Client: A binder has to offer a protein surface something better than water: cover for its greasy side chains and partners for its polar groups. How can a minibinder do that for a GYD domain-containing protein from Alphaproteobacteria?

The target sequence: MTMYLHQANYSLTSMKGLVSNPQNRKEIVSKAFEAAGGRLIDAWMAFGEYDVVVISEFPSDVDAAALAMSIGSSGSLTNLKTTVLISMDDAVRAMKKAADITGAYTPPS

The starting binder: GRAENERIGRAVVLDGIAFLEPIRDRLRREGNPKDRPLLLAIKMDLRYYRMLIEQGELSDPEEIARIAAQIERRTRAALEARAQ

Predicted complex (target, then binder):
Amino acid sequence: MTMYLHQANYSLTSMKGLVSNPQNRKEIVSKAFEAAGGRLIDAWMAFGEYDVVVISEFPSDVDAAALAMSIGSSGSLTNLKTTVLISMDDAVRAMKKAADITGAYTPPS
Amino acid sequence: GRAENERIGRAVVLDGIAFLEPIRDRLRREGNPKDRPLLLAIKMDLRYYRMLIEQGELSDPEEIARIAAQIERRTRAALEARAQ
């Protein structure tokens, strides 16, 4: 299972709906993640550039992409960004690989 | 008519933005956790109002009246927050 960070803004249509019918959509959204083969870890409303932040897990990038494509086609969100998260243990493995690459790489000058 | 409603609607929305932005900035600066629900509501209002200006229709008198009432509610909530 791979972890993903999702950040998005509500579209005008969604905003009009939520203003007229305030609701906690966490359960509804959780079912969409499950239908896509993943799991919602948690979701928050956020201050700043994005309205909503979601942490999820999926078996693969393809599954996460399918969710993003489905939601993107619905028109409910804008500015949807999905970022793969790398564990700190995987980051150490990447640093070790980078050290090997640095020894073999001649940068432009 | 429709053109007059649009003019009134734009004025209401622009006034709301001008009124709510200083309140948002003050609440954000103060950082009081008790104000977080109000701060989020104002953030969402400001996003909504800006989208209405940029891409929405502002000719529906009922929607305009609802927006004006919402601005009044935010004002009252901000004043009550100061009193506590």

Consultant: Every structure and outcome here is computed, not measured. Each variant is built on the current lead and compared with it, and its edits carry forward only if it ranks higher.

Client: Take the binder's second helix: L to M at position 40, with M to L at position 51.

Consultant: The start has no reliable docked arrangement, so neither old residue has known contacts. The modelled interface improves, and this becomes the current lead. M40 lies against the target's M45, A46 and F47, and L51 against its L12. Both plausibly bury greasy surface, though their contributions cannot be separated.

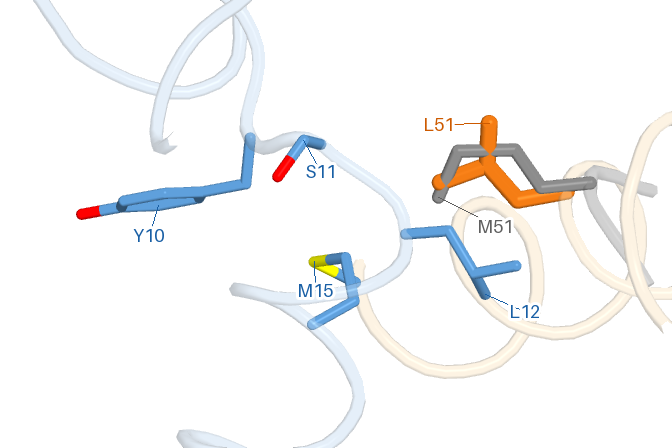
M to L at position 51 near target Y10, S11, L12 and M15, with the old side chain gray, the new one orange and target residues blue. The close-ups each come from a single predicted structure, whose polar contacts are dashed; the text goes by what most predictions agree on, which may be fewer bonds.

Client: What about R to H at position 50?

Consultant: R50, on the same helix, has no consistent contact with the target. The ranking is essentially unchanged. Histidine finds no partner either, so the position probably lies outside the interface.

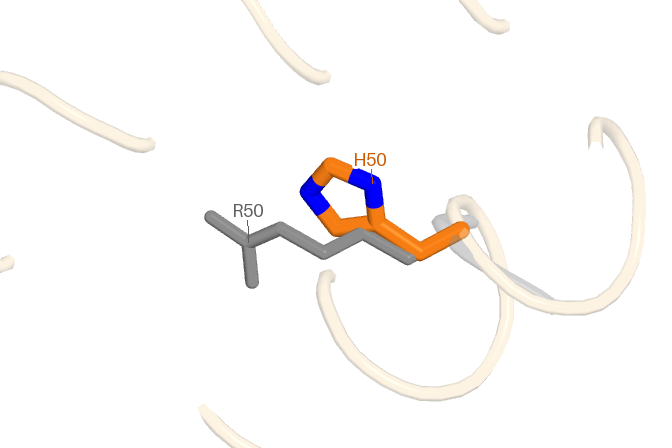
R to H at position 50, with no target residue close enough to draw.

Client: R to F at position 36, with L to V at position 51?

Consultant: R36 grazes target F47, and L51 rests on target L12. Predicted binding is much weaker, with no dependable docking. Valine is shorter and less suited to helices, but either edit could be responsible.

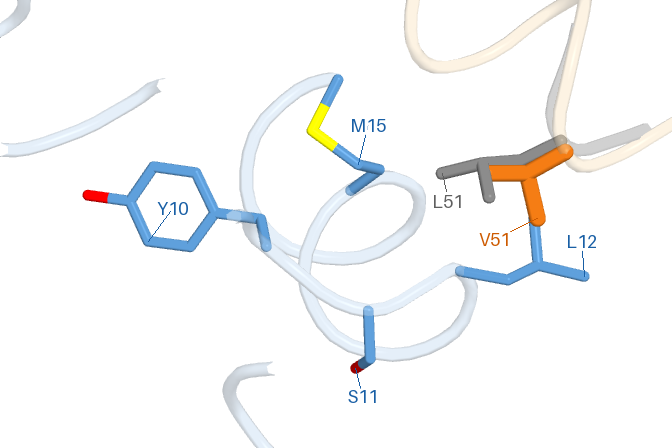
L to V at position 51, laid onto the earlier design's pose, near target Y10, S11, L12 and M15.

Client: And L to T at position 51 alone?

Consultant: This replaces the leucine covering target L12. The modelled interface deteriorates sharply, and the binder's placement becomes uncertain. Threonine is short, polar and branched near the backbone, so it probably covers that nonpolar patch poorly.

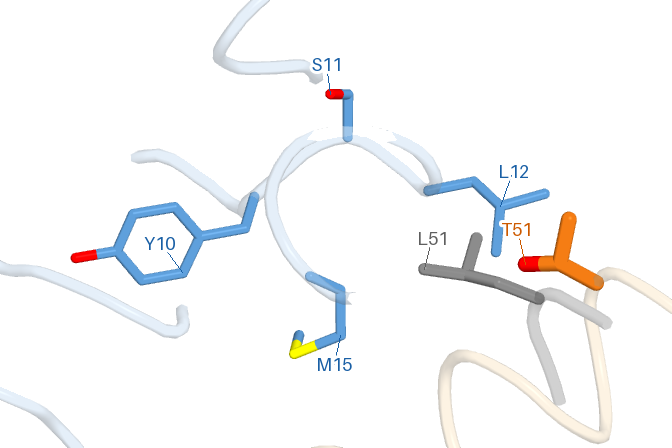
L to T at position 51 near target Y10, S11, L12 and M15.

Client: L to K at position 51?

Consultant: Again the contact at stake is with target L12. The variant ranks lower, though by less than with threonine, and has no trustworthy pose. Lysine's long carbon chain may partly imitate leucine, while its charge is costly to bury.

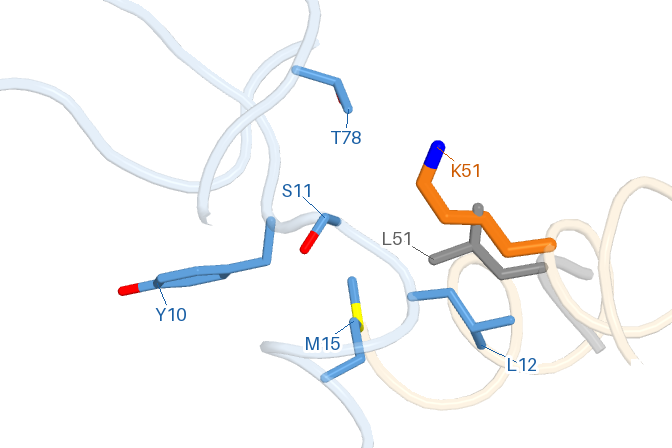
L to K at position 51 near target Y10, S11, L12, M15 and T78.

Client: Y to A at position 48, with L to P at position 51?

Consultant: Y48 spans the target's helical residues L12, M15, K16 and V19, and L51 shares L12. The pair is predicted to destabilize the complex severely, leaving no clear binding mode. Alanine removes a broad ring and proline disrupts helices, so either might suffice.

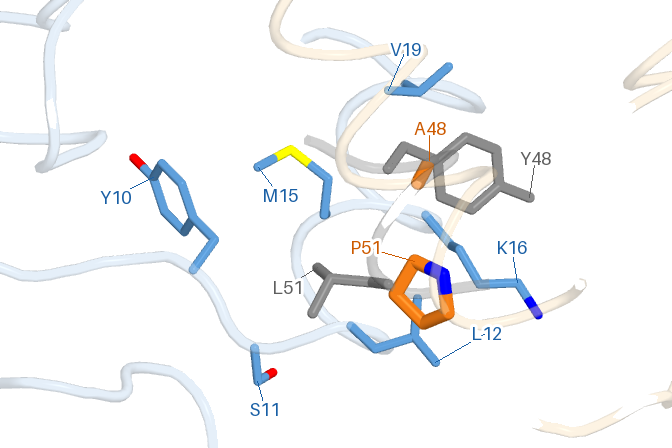
Y to A at position 48 and L to P at position 51 near target L12, M15, K16 and V19.

Client: In the third helix, E to S at position 63?

Consultant: E63 only brushes target K16. The variant ranks about level with the current lead. Serine makes no lasting contact, suggesting that the glancing touch contributes little in this design.

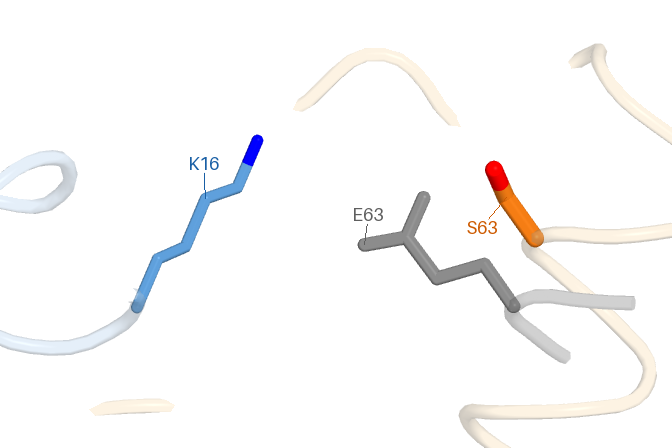
E to S at position 63 near target K16.

Client: L to W at position 39, with L to V at position 52?

Consultant: These second-helix leucines touch target F47 and L12, respectively. The variant is a far poorer predicted binder and cannot be placed reliably. Tryptophan may crowd one spot or valine underfill the other.

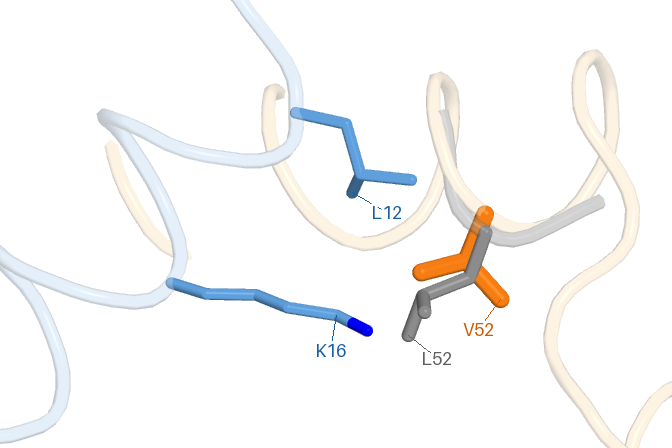
L to V at position 52 near target L12 and K16.

Client: K to E at position 43, with E to A at position 63?

Consultant: K43, in the second helix, hydrogen-bonds to the backbone of target A46 and Y50, leans on F47 and forms a salt bridge with D51. E63 skims target K16. Predicted binding stays about the same. E43 keeps only F47, and A63 has no steady partner. Binder R47 gains target M15, while binder L39 loses F47 and M40 loses M45 and A46. The contacts do not explain why these losses cost so little.

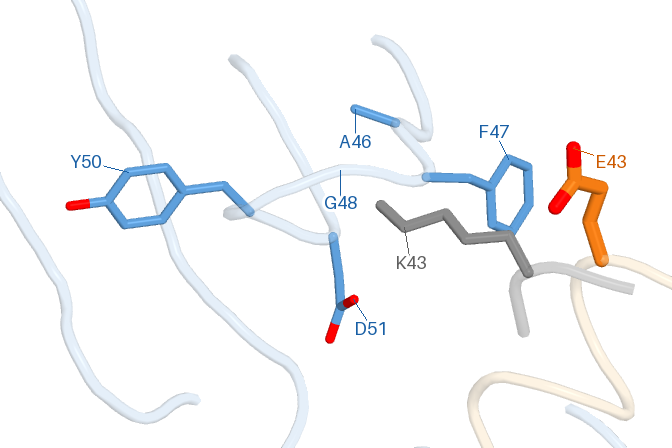
K to E at position 43 near target A46, F47, G48, Y50 and D51.

Client: K to M at position 43, by itself?

Consultant: The lysine has those same polar links and the F47 contact. The variant ranks higher and becomes the current lead. M43 touches only target F47, and its neighbours' contacts shift just as with glutamate. Perhaps methionine covers the ring without the cost of taking a charge out of water, enough to offset the lost bonds in this design.

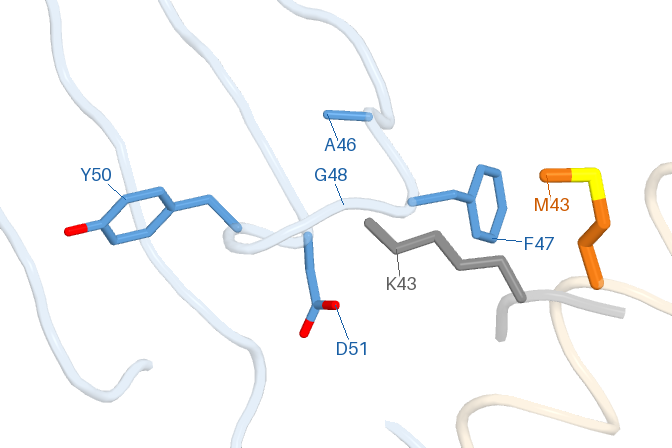
K to M at position 43 near target A46, F47, G48, Y50 and D51.

Client: D to Y at position 45, with I to M at position 71?

Consultant: D45, in the second helix, scarcely reaches target V19, and I71, in the third, has no regular contact. Predicted binding is stronger, so both edits carry forward. Y45 and M71 both settle against V19, while binder R74 gains a hydrogen bond to the backbone of target S20 and a contact with P22. Enclosing the valine from two helices probably helps, but neither edit can be credited alone.

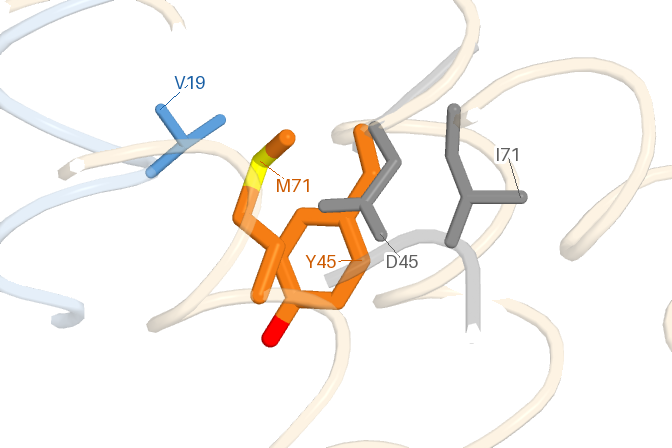
D to Y at position 45 and I to M at position 71 near target V19.

Client: E to K at position 57?

Consultant: This loop glutamate lies against target L12. The modelled interface holds steady. Lysine keeps the contact, which presumably depends on the side chain's carbon atoms more than its charge.

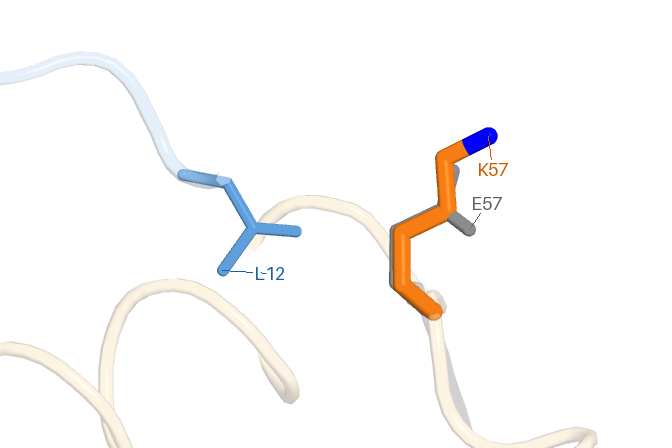
E to K at position 57 near target L12.

Client: E to W at position 63?

Consultant: In the current lead, E63 forms a salt bridge with target K16. The variant is a poorer predicted binder. Tryptophan touches K16 but cannot pair with its charge. Binder M44, I67 and Q70 also lose links to target M45, K16 and S20, respectively, so its bulk may shift the fit.

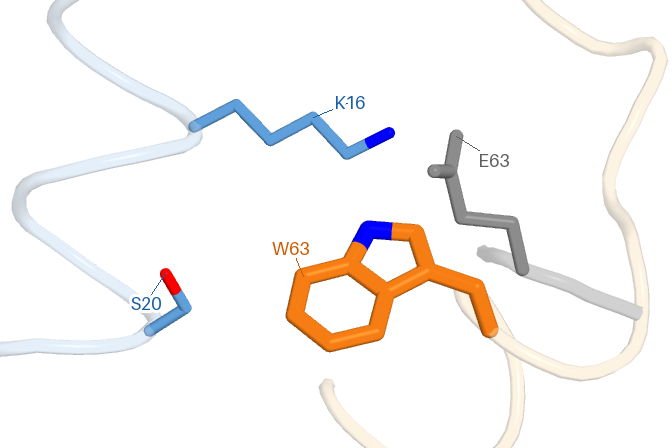
E to W at position 63 near target K16 and S20.

Client: R to I at position 47, with Y to W at position 48?

Consultant: In the second helix, R47 lies on target M15 and pairs with D51, while Y48 covers target L12, M15, K16 and V19. The variant ranks far lower, without a credible docked structure. Isoleucine cannot form the salt bridge, and tryptophan may be too large, but the effects are entangled.

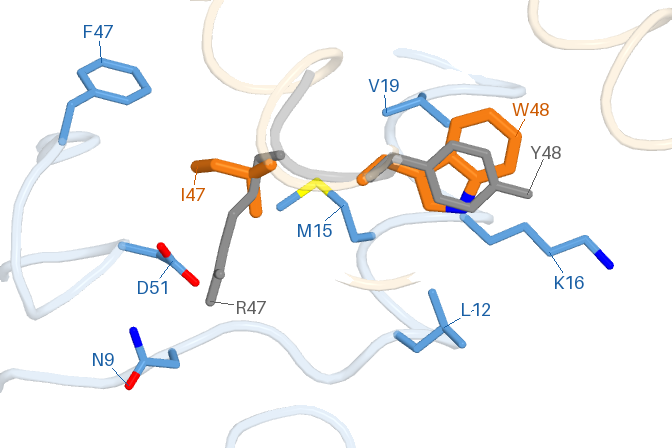
R to I at position 47 and Y to W at position 48 near target L12, M15, K16, V19 and D51.

Client: I to V at position 67?

Consultant: I67, in the third helix, rests against target K16. Predicted binding hardly moves. Valine lightly touches target K16, V19 and S20, and binder E63 now packs against K16, perhaps compensating.

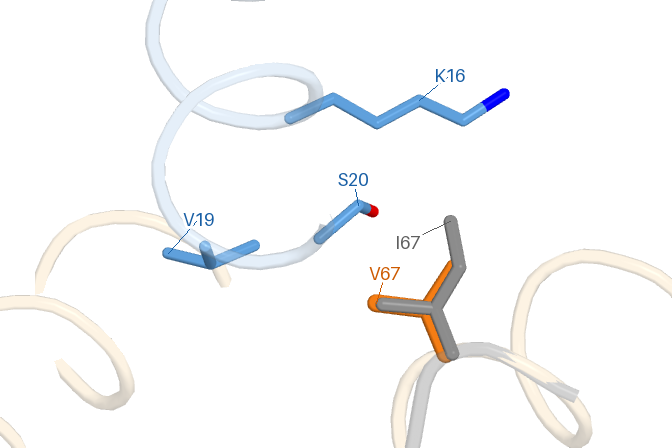
I to V at position 67 near target K16, V19 and S20.

Client: Q to L at position 55, together with I to V at position 67?

Consultant: Q55, in the second helix, touches target L12, and I67 touches target K16. The ranking is about the same. L55 keeps L12, V67 and E63 behave as before, and binder R66 comes near the like charge of K16. Extra greasiness at position 55 brings no evident gain.

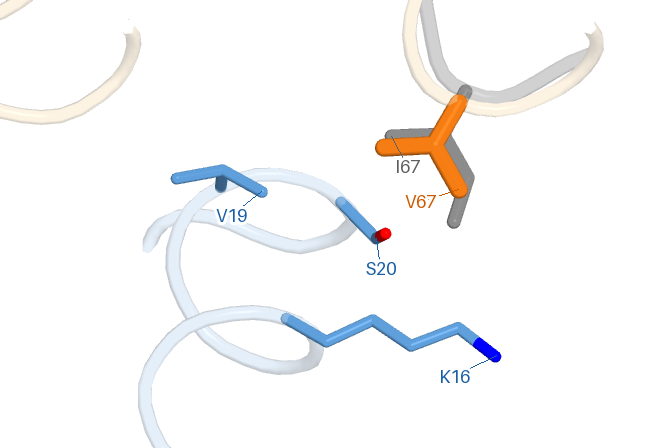
I to V at position 67, in the variant also edited at position 55, near target K16, V19 and S20.

Client: R to Q at position 47, with E to Y at position 63?

Consultant: Both old residues form salt bridges, R47 with target D51 and E63 with target K16, and R47 also covers M15. The modelled interface deteriorates greatly. Q47 keeps M15 and hydrogen-bonds to D51, Y63 lies against K16, and binder I67 and Q70 lose target K16 and S20. Neutral contacts seem a poor substitute for the charge pairs, though each edit's share is unknown.

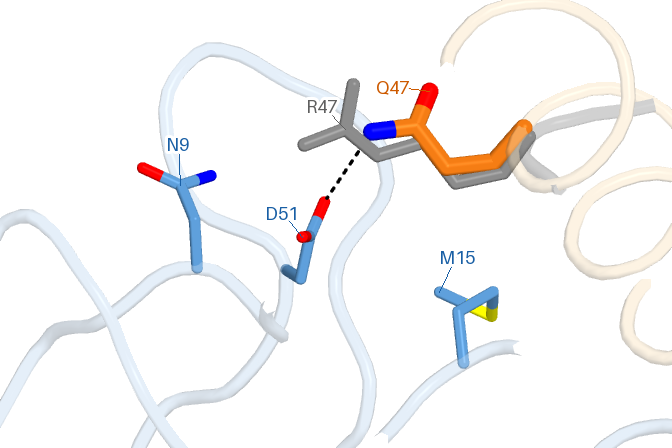
R to Q at position 47 near target N9, M15 and D51.

Client: E to K at position 63?

Consultant: The glutamate is the partner of target K16. This edit is predicted to destabilize the complex. K63 still touches K16, but now positive meets positive, and repulsion is the likely cost.

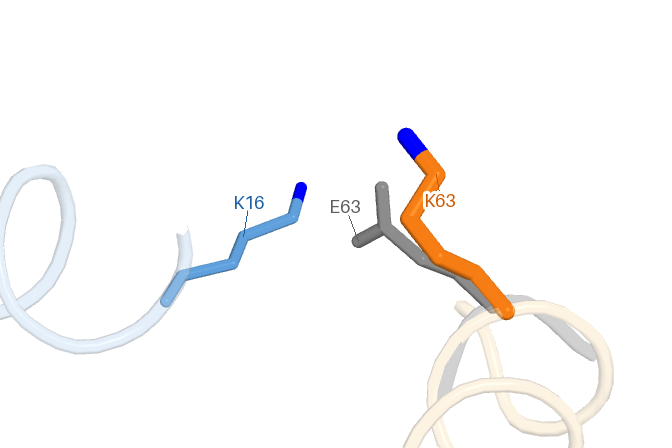
E to K at position 63 near target K16.

Client: M to K at position 43?

Consultant: M43 touches just target F47. The variant is a better predicted binder and becomes the current lead. K43 keeps F47, pairs with target D51 and hydrogen-bonds to the backbone of A46, G48 and Y50. Binder L39, M40 and R47 gain target F47, A46 and N9, respectively, while Q70 loses S20. This reverses an earlier favorable edit. Perhaps the intervening edits at positions 45 and 71 seat the binder so that lysine is better satisfied, as the added G48 bond suggests.

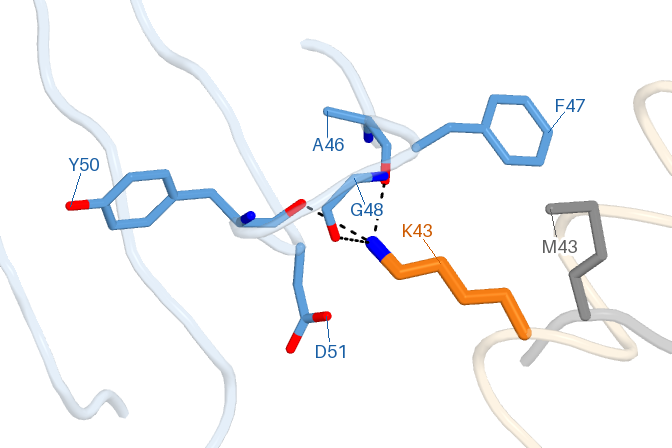
M to K at position 43 near target A46, F47, G48, Y50 and D51.

Client: Which design is best overall?

Consultant: That last variant. It ranks far higher than the start, has a confidently predicted interface, and carries M40, Y45, L51 and M71, with the original K43 restored.

Its sequence: GRAENERIGRAVVLDGIAFLEPIRDRLRREGNPKDRPLLMAIKMYLRYYRLLIEQGELSDPEEIARIAAQMERRTRAALEARAQ

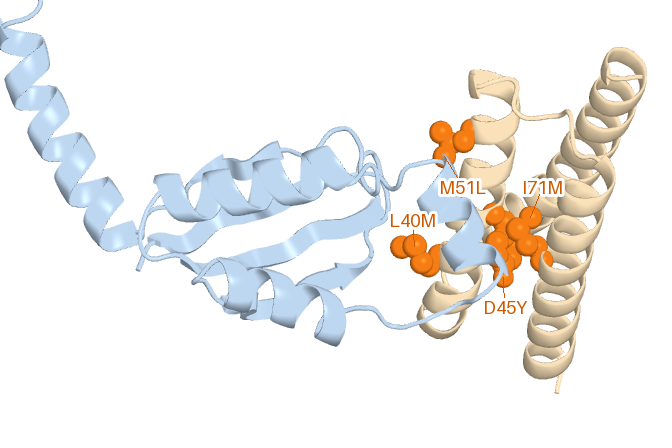
The final complex, with the target pale blue, the binder pale orange and side chains that differ from the start as orange spheres.

Client: So what does this target want from a binder?

Consultant: The predictions favor nonpolar cover for its helical L12, M15 and V19. Leucine at binder position 51 has the most direct support, with Y48 and L52 alongside and Y45 and M71 around V19. Binder L39, M40 and M44 extend the cover over the target's M45 to F47.

They also favor matched charges: binder K43 and R47 at target D51, and binder E63 at target K16. Lysine wins at position 43 only in the later design, where its backbone bonds are fuller. Positions 50, 55, 57 and 67 tolerate the edits tried.

They disfavor polar or charged residues at position 51, and bulk or positive charge at position 63. Paired edits also suggest caution about resizing positions 39, 48 and 52 or removing the charge at position 47.